# Designing a nanobody against an aminotransferase

The target is a Planctomycetota protein annotated as adenosylmethionine-8-amino-7-oxononanoate aminotransferase, possibly just one domain of it. The binding site spans helix, strands and loops.

Target: MAAKITGSVVDISPSGDLITDLTAERLVGIGHSEETKIVVDDEFETFGIYGPEHQQPEMTLIAILEDGQPLRLHLVSDSASMMLGVKKGAPVQVH

Starting nanobody: EVQLQASGGGLVQPGGSLRLSCAASGIDFSIYFMSWYRQAPGKQREVVATINSNGNTNYQDSVEGRFTISRDMAKNTVYLQMNSLKPEDTAVYFCNALDFRNGLPNYWGQGTQVTVSS

Here is the predicted structure of the unmutated complex.
């Protein structure tokens, strides 16, 4: 199934989060339900979009959308960039 | 049952080398990402090296070029070769196994102490 929107990793935060170019504005037409699938680097899948006060377990890859910031991929209590080996430029697909 | 056993730590002088081993049971290296973490006194645990299920490696900037993570699939063991050791590398080192496909449980080995001191 084709992605509804495609972006990329444009920066890596000091804590290792994958910062994308997928702004809240770009995501307006996409449901933020637990069925929304996000695929990073054509390999790593996660479901749903969370706020910064999520309650997800340690070492879980999640997508976070925070007011005024683009979507980012976060590995709870760890570094997504280190653990996944994902670099700037990697594709990010939202289905 | 998953079990991880880290060993190979010790006391070395600056510039020295050590090789850590992490024997894994119940782990399929074609599925799990294997990592070495370290924790110095009073600091948070940090990842220093990772080898993913495909054999690709990644390193913390402070250790890149000095540390090498590797694995032996036949012995189900992960290694950390540590060269050009510095006092800043002094820490307890832990191995970790993570199944990334489902965002699910990770496993930790008991730590092995590395001390770099003259």
């Amino acid at each position: 199934m084709a992605a509804k929107i495609t972006g990329s990793v444009v920066d890596i935060s000091p804590s290792g989060d994958l910062i994308t170019d997928l702004t809240a504005e770009r995501l307006v037409g996409i449901g933020h339900s637990e069925e929304t699938k996000i695929v990073v680097d054509d390999e790593f899948e996660t479901f749903g979009i969370y706020g910064p006060e999520h309650q997800q377990p340690e070492m879980t890859l999640i997508a976070i959308l925070e007011d005024g910031q683009p979507l980012r991929l976060h590995l709870v209590s760890d570094s997504a960039s280190m653990m996944l080996g994902v670099k700037k430029g990697a594709p990010v697909q939202v289905h | 049952e998953v079990q991880l056993q880290a060993s190979g730590g010790g006391l070395v002088q600056p510039g020295g080398s050590l090789r850590l081993s992490c024997a894994a049971s119940g782990i399929d290296f074609s599925i799990y990402f294997m990592s070495w973490y370290r924790q110095a006194p009073g600091k948070q645990r940090e990842v220093v090296a990772t080898i993913n299920s495909n054999g690709n490696t990644n390193y913390q900037d402070s250790v890149e070029g000095r540390f090498t993570i590797s694995r032996d699939m036949a012995k189900n063991t992960v290694y950390l070769q540590m060269n050009s050791l510095k006092p800043e590398d002094t820490a307890v080192y832990f191995c970790n196994a993570l199944d990334f496909r489902n965002g699910l449980p990770n496993y930790w080995g008991q730590g092995t102490q590395v001390t770099v001191s003259s």

The site includes the target's helical Met82, Met83 and Leu84, strand residues Phe44, Met59 and Leu61, and loop residue Asp78. Numbering is sequential along each chain rather than by an antibody scheme. All structures and outcomes are computed, not measured.

Each variant is made from, and compared with, the best design so far. Changes are always in the binder.

## Variant 1

Problem: What does T50Y/N58S in CDR2 do?

Solution: Predicted binding is reduced, and no reliable pose emerges. Binder Thr50 only grazed target Met82 and Met83, while binder Asn58 hydrogen-bonded to the backbone of target Ser81 and Met82. Tyrosine may crowd the helix, or serine may fall short of it.

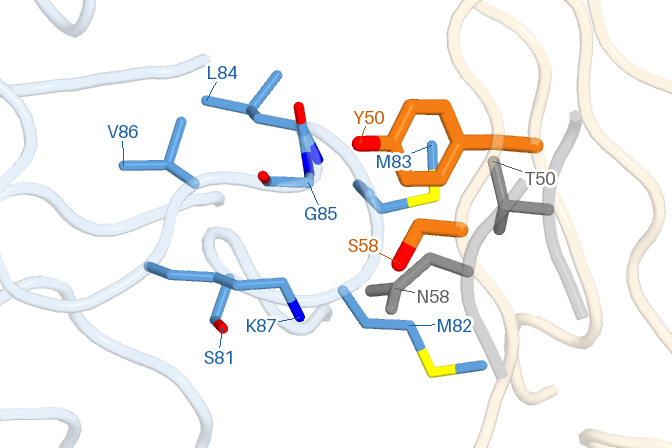
T50Y/N58S near target Ser81 to Lys87, with old side chains gray, new ones orange and target residues blue. These views use one predicted model apiece and draw its polar contacts as dashes; the text counts only contacts that most of the models share.

## Variant 2

Problem: How does S35E in CDR1 fare?

Solution: It reduces predicted binding, leaving no dependable pose. Binder Ser35 rested against target Met83, where a longer, charged side chain is probably hard to bury.

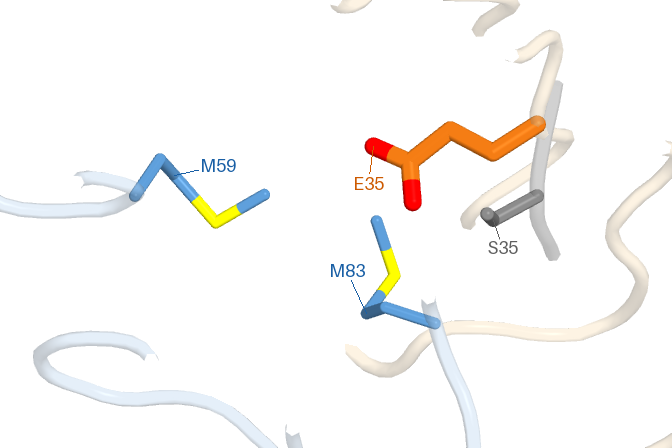
S35E with target Met59 and Met83.

## Variant 3

Problem: What follows from N106I in CDR3?

Solution: Predicted binding is essentially unchanged. Asparagine and isoleucine both lie against target Met59, so extra hydrophobicity here apparently adds little.

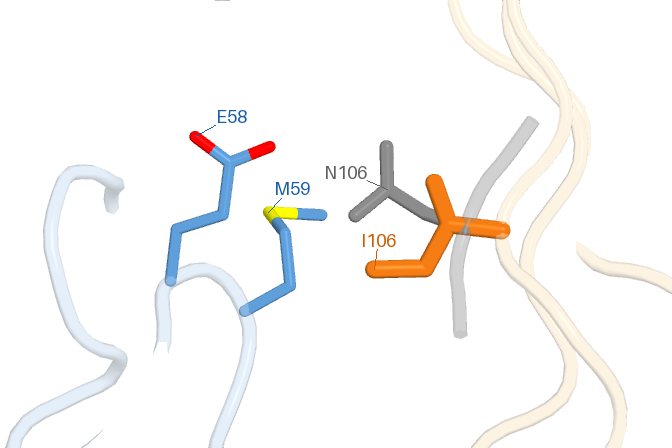
N106I with target Glu58 and Met59.

## Variant 4

Problem: What does L98Y/G103P in CDR3 do?

Solution: Predicted binding is greatly improved, and both changes are kept. Binder Leu98 touched target Met59; tyrosine retains that contact, hydrogen-bonds to the Met59 backbone and reaches target Met83. Binder Pro103 also meets Met59, which glycine did not, and may stiffen the loop.

These gains seem to outweigh binder Phe100 leaving target Leu75 and Leu84, and binder Asn106 loosening from Met59.

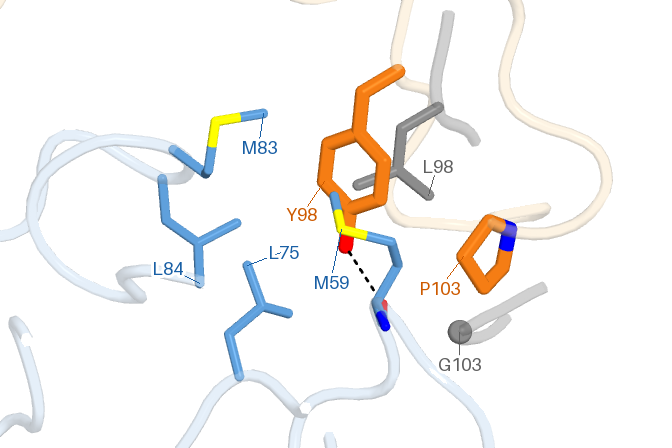
L98Y/G103P with target Met59, Leu75, Met83 and Leu84.

## Variant 5

Problem: How does Y59W/Y98F, in CDR2 and CDR3, compare?

Solution: The pair reduces predicted binding. Binder Phe98 still sits against target Met59 and Met83 but lacks the hydroxyl for the backbone hydrogen bond. That is a plausible cause, though not isolated. Binder residue 59 only brushes target Met82 in either form.

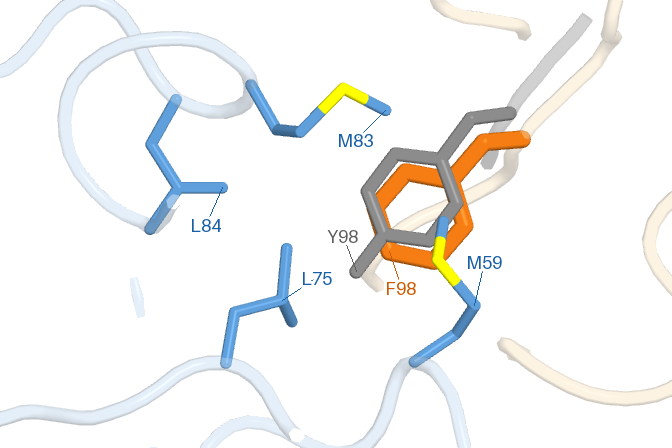
Y98F with target Met59, Leu75, Met83 and Leu84.

## Variant 6

Problem: What is the effect of N56K in CDR2?

Solution: Predicted binding is improved, and Lys56 is carried forward. Neither side chain contacts the target steadily, so contacts do not explain the gain. Longer-range attraction to the acidic target is one possibility.

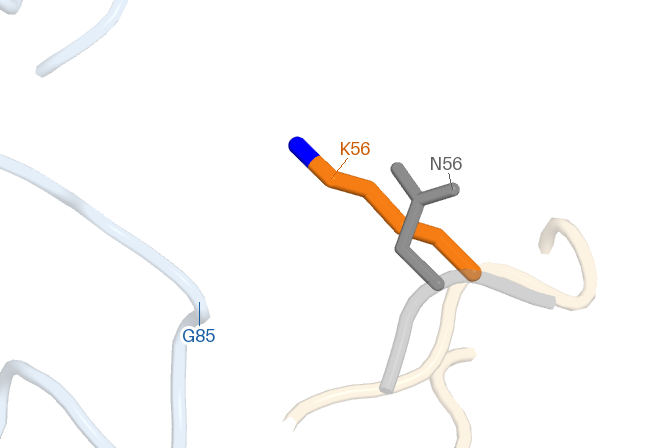
N56K with target Gly85.

## Variant 7

Problem: What happens with K56H/Y98I?

Solution: Predicted binding is reduced. Binder Ile98 touches target Met59 but loses the hydrogen bond and the Met83 contact, again suggesting that tyrosine suits this spot. Binder Phe100 shifts from target Leu61 toward Leu75 and Met83. Binder His56 makes no stable contact but gives up most of lysine's charge.

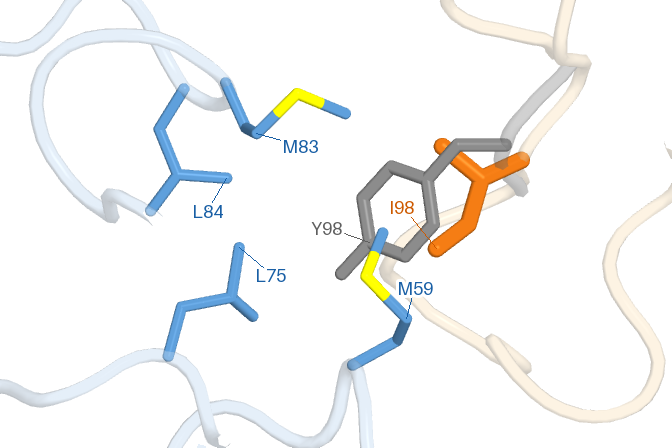
Y98I with target Met59, Leu75, Met83 and Leu84.

## Variant 8

Problem: How does Y59W/F100M fare?

Solution: It sharply reduces predicted binding. Binder Met100 keeps phenylalanine's contacts with target Phe44 and Leu61 and adds Leu84, while binder Trp59 still only skims target Met82. Contacts do not account for the drop, though a flexible chain may fit less well than a flat ring.

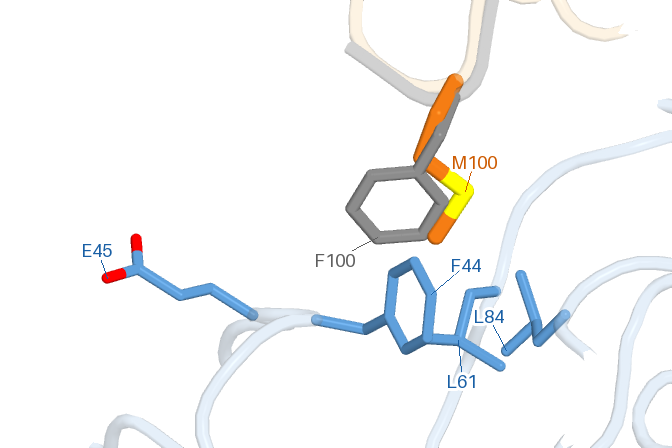
F100M with target Phe44, Glu45, Leu61 and Leu84.

## Variant 9

Problem: What does F33I/K56R, in CDR1 and CDR2, do?

Solution: Predicted binding is about the same, and neither change is adopted. Binder Phe33 lay against target Phe44, Met83 and Leu84; isoleucine merely grazes the last two. Binder Arg56 brushes target Glu43. The contacts do not show why the lost packing is tolerated.

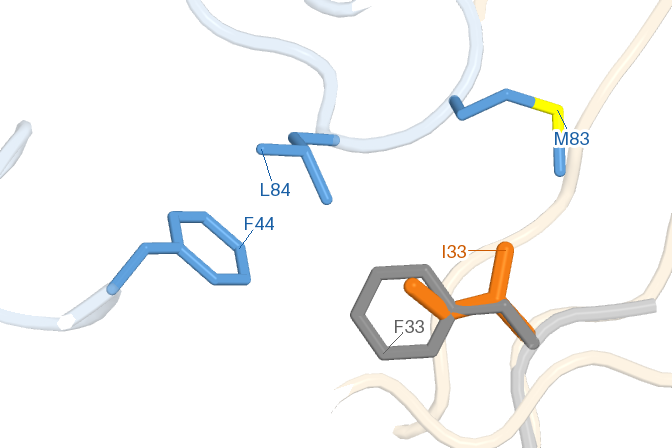
F33I with target Phe44, Met83 and Leu84.

## Variant 10

Problem: What comes of Y59R/F100D?

Solution: These changes reduce predicted binding. Binder Asp100 keeps target Phe44 but loses Leu61, and a short carboxylate probably suits these nonpolar neighbours poorly. Binder Arg59, like tyrosine, hardly meets target Met82.

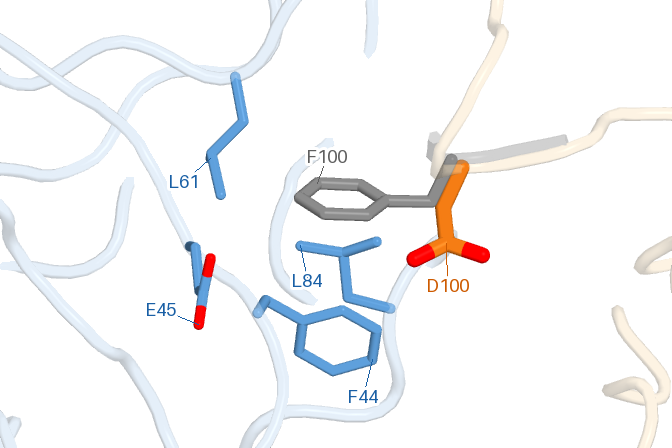
F100D with target Phe44, Glu45, Leu61 and Leu84.

## Variant 11

Problem: How does F33L/K56R compare?

Solution: Predicted binding is reduced. Binder Leu33 holds only target Met83, and binder Phe100 loses target Leu61. A salt bridge from binder Arg56 to target Asp41, and binder Thr50 meeting target Met82, apparently do not compensate. Variant 9 also had Arg56, so the difference points to leucine fitting less well than isoleucine.

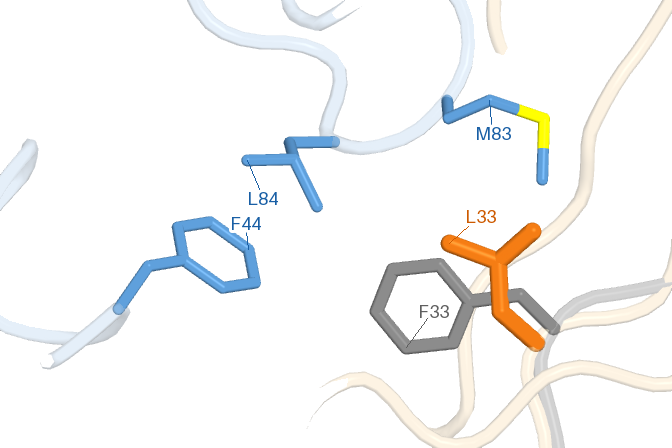
F33L with target Phe44, Met83 and Leu84.

## Variant 12

Problem: What does T50Y/Y98H do?

Solution: Predicted binding is greatly reduced, with no reliable pose. Binder Thr50 lay against target Met83, and binder Tyr98 against Met59 and Met83. Both variants containing Tyr50 lack a credible pose, suggesting crowding, but histidine may also be too short to replace Tyr98.

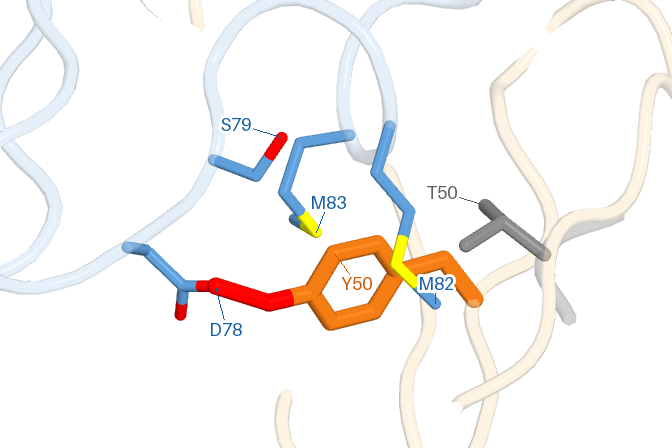
T50Y with target Asp78, Ser79, Met82 and Met83.

## Variant 13

Problem: What is the effect of F33A/S35A in CDR1?

Solution: Predicted binding is strongly reduced. Binder Ala33 loses target Phe44, Met83 and Leu84, and binder Pro103 leaves target Met59. Binder Ala35 still touches Met83, so the space vacated by the ring is the likelier cause.

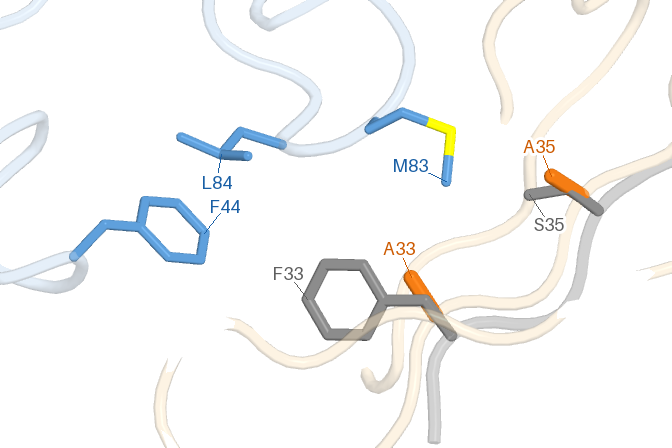
F33A/S35A with target Phe44, Met83 and Leu84.

## Variant 14

Problem: How does S35L/L104D, in CDR1 and CDR3, fare?

Solution: The pair reduces predicted binding. Binder Leu35 touches target Met83 as serine did, but binder Tyr37 loses that contact, perhaps through crowding. Binder Asp104 gives up leucine's light touch on target Pro57 and Glu58, and the glutamate may repel it.

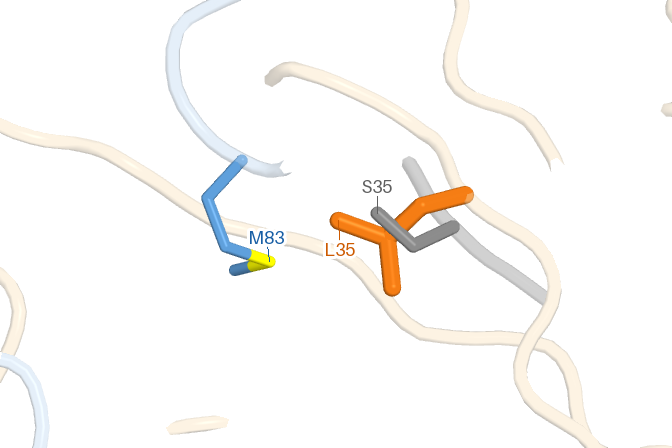
S35L with target Met83.

## Variant 15

Problem: What happens with Y59K/N106W?

Solution: Predicted binding is much reduced. Binder Trp106 presses on target Met59, which asparagine only grazed, and binder Lys56 gains a hydrogen bond to the target Gly85 backbone. However, binder Phe100 loses target Leu61, so the bulky ring may disturb CDR3. Binder Lys59 remains marginal to target Met82.

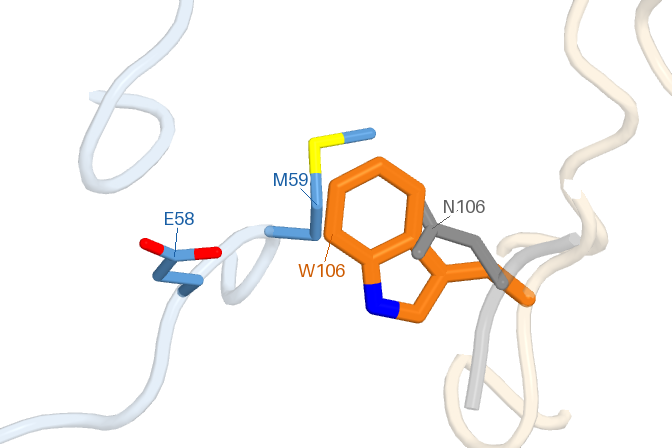
N106W with target Glu58 and Met59.

## Variant 16

Problem: What does F33W/N52L, in CDR1 and CDR2, do?

Solution: It improves predicted binding, and both changes are kept. Binder Trp33 meets target Phe44, Met83 and Leu84 with a larger ring. Binder Leu52 also reaches Phe44, whereas asparagine had no steady contact. Together they probably cover this nonpolar patch better.

Binder Asn58 trades a hydrogen bond to target Lys87 for one to the Met83 backbone, while binder Ser35 and Tyr37 ease off Met83.

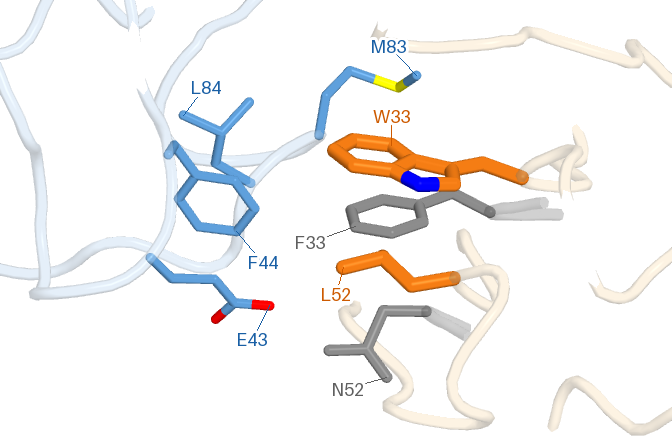
F33W/N52L with target Glu43, Phe44, Met83 and Leu84.

## Variant 17

Problem: How does F100H/N106I in CDR3 compare?

Solution: Predicted binding is markedly reduced. Binder His100 keeps target Phe44 but loses Leu61. Binder Ile106 settles on target Met59 as binder Pro103 leaves it, and binder Asn58 loses its bond to the target Met83 backbone. N106I alone was neutral in an earlier design, making the polar histidine the likelier cause.

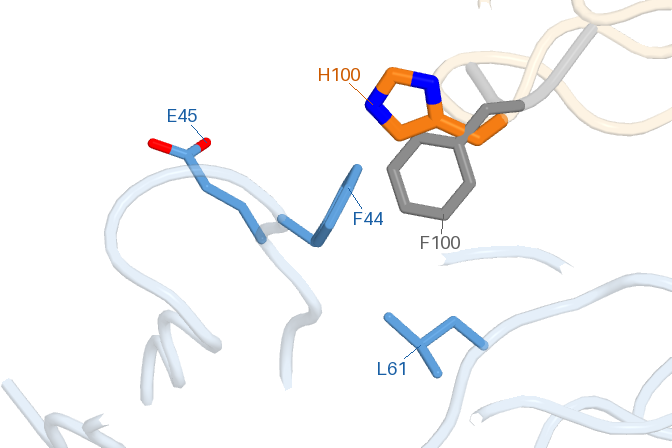
F100H with target Phe44, Glu45 and Leu61.

## Variant 18

Problem: What follows from S35N/F100Y?

Solution: Predicted binding is reduced. Binder Tyr100 keeps target Phe44 and hydrogen-bonds to the Glu45 backbone, but loses Leu61. Binder Asn35 moves onto target Met83, and binder Thr50 onto Met82. The hydroxyl may draw the ring out of place, or the amide may suit methionine poorly.

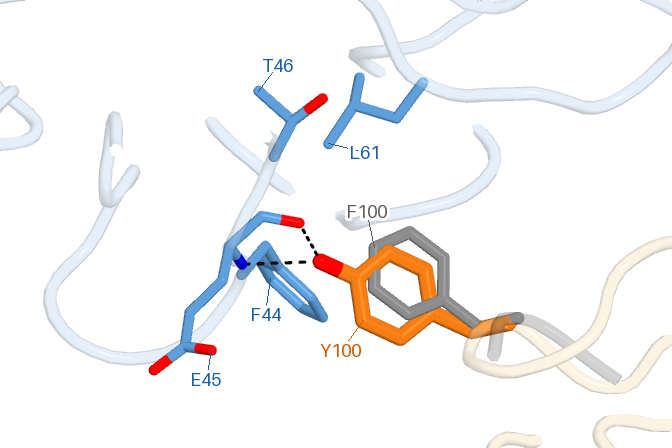
F100Y with target Phe44, Glu45, Thr46 and Leu61.

## The overall best design

Variant 16 is the best, carrying F33W/N52L/N56K/L98Y/G103P. Its predicted binding is greatly improved over the start, with moderate confidence in the modelled interface.

Final nanobody: EVQLQASGGGLVQPGGSLRLSCAASGIDFSIYWMSWYRQAPGKQREVVATILSNGKTNYQDSVEGRFTISRDMAKNTVYLQMNSLKPEDTAVYFCNAYDFRNPLPNYWGQGTQVTVSS

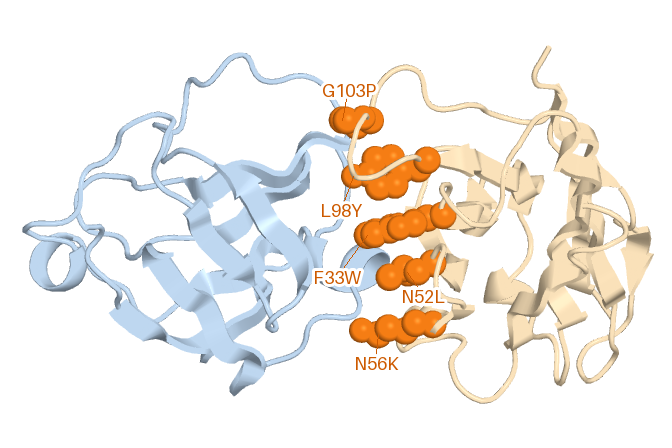
The final complex, with the target pale blue, the binder pale orange and side chains that differ from the start as orange spheres.

## What this target wants

The predictions favor nonpolar coverage of target Phe44, Met83 and Leu84 by binder Trp33, with Leu52 joining at Phe44 and Phe100 spanning Phe44 and Leu61. At target Met59 they favor binder Tyr98, which combines packing with a backbone hydrogen bond, alongside Pro103. Lys56 helps without an evident contact.

The modelled interface also retains binder Tyr37 hydrogen-bonded to target Asp78, Val47 against Met82 and Met83, Asn58 bonded to the helix backbone, and Leu104 against Pro57 and Glu58.

The predictions argue against glutamate at binder position 35. Less certainly, because the changes came in pairs, they disfavor other large residues there, tyrosine at 50, alanine or leucine at 33, aspartate at 104, tryptophan at 106, and replacing Tyr59, Tyr98 or Phe100. A new polar contact elsewhere does not appear to make up for lost nonpolar packing.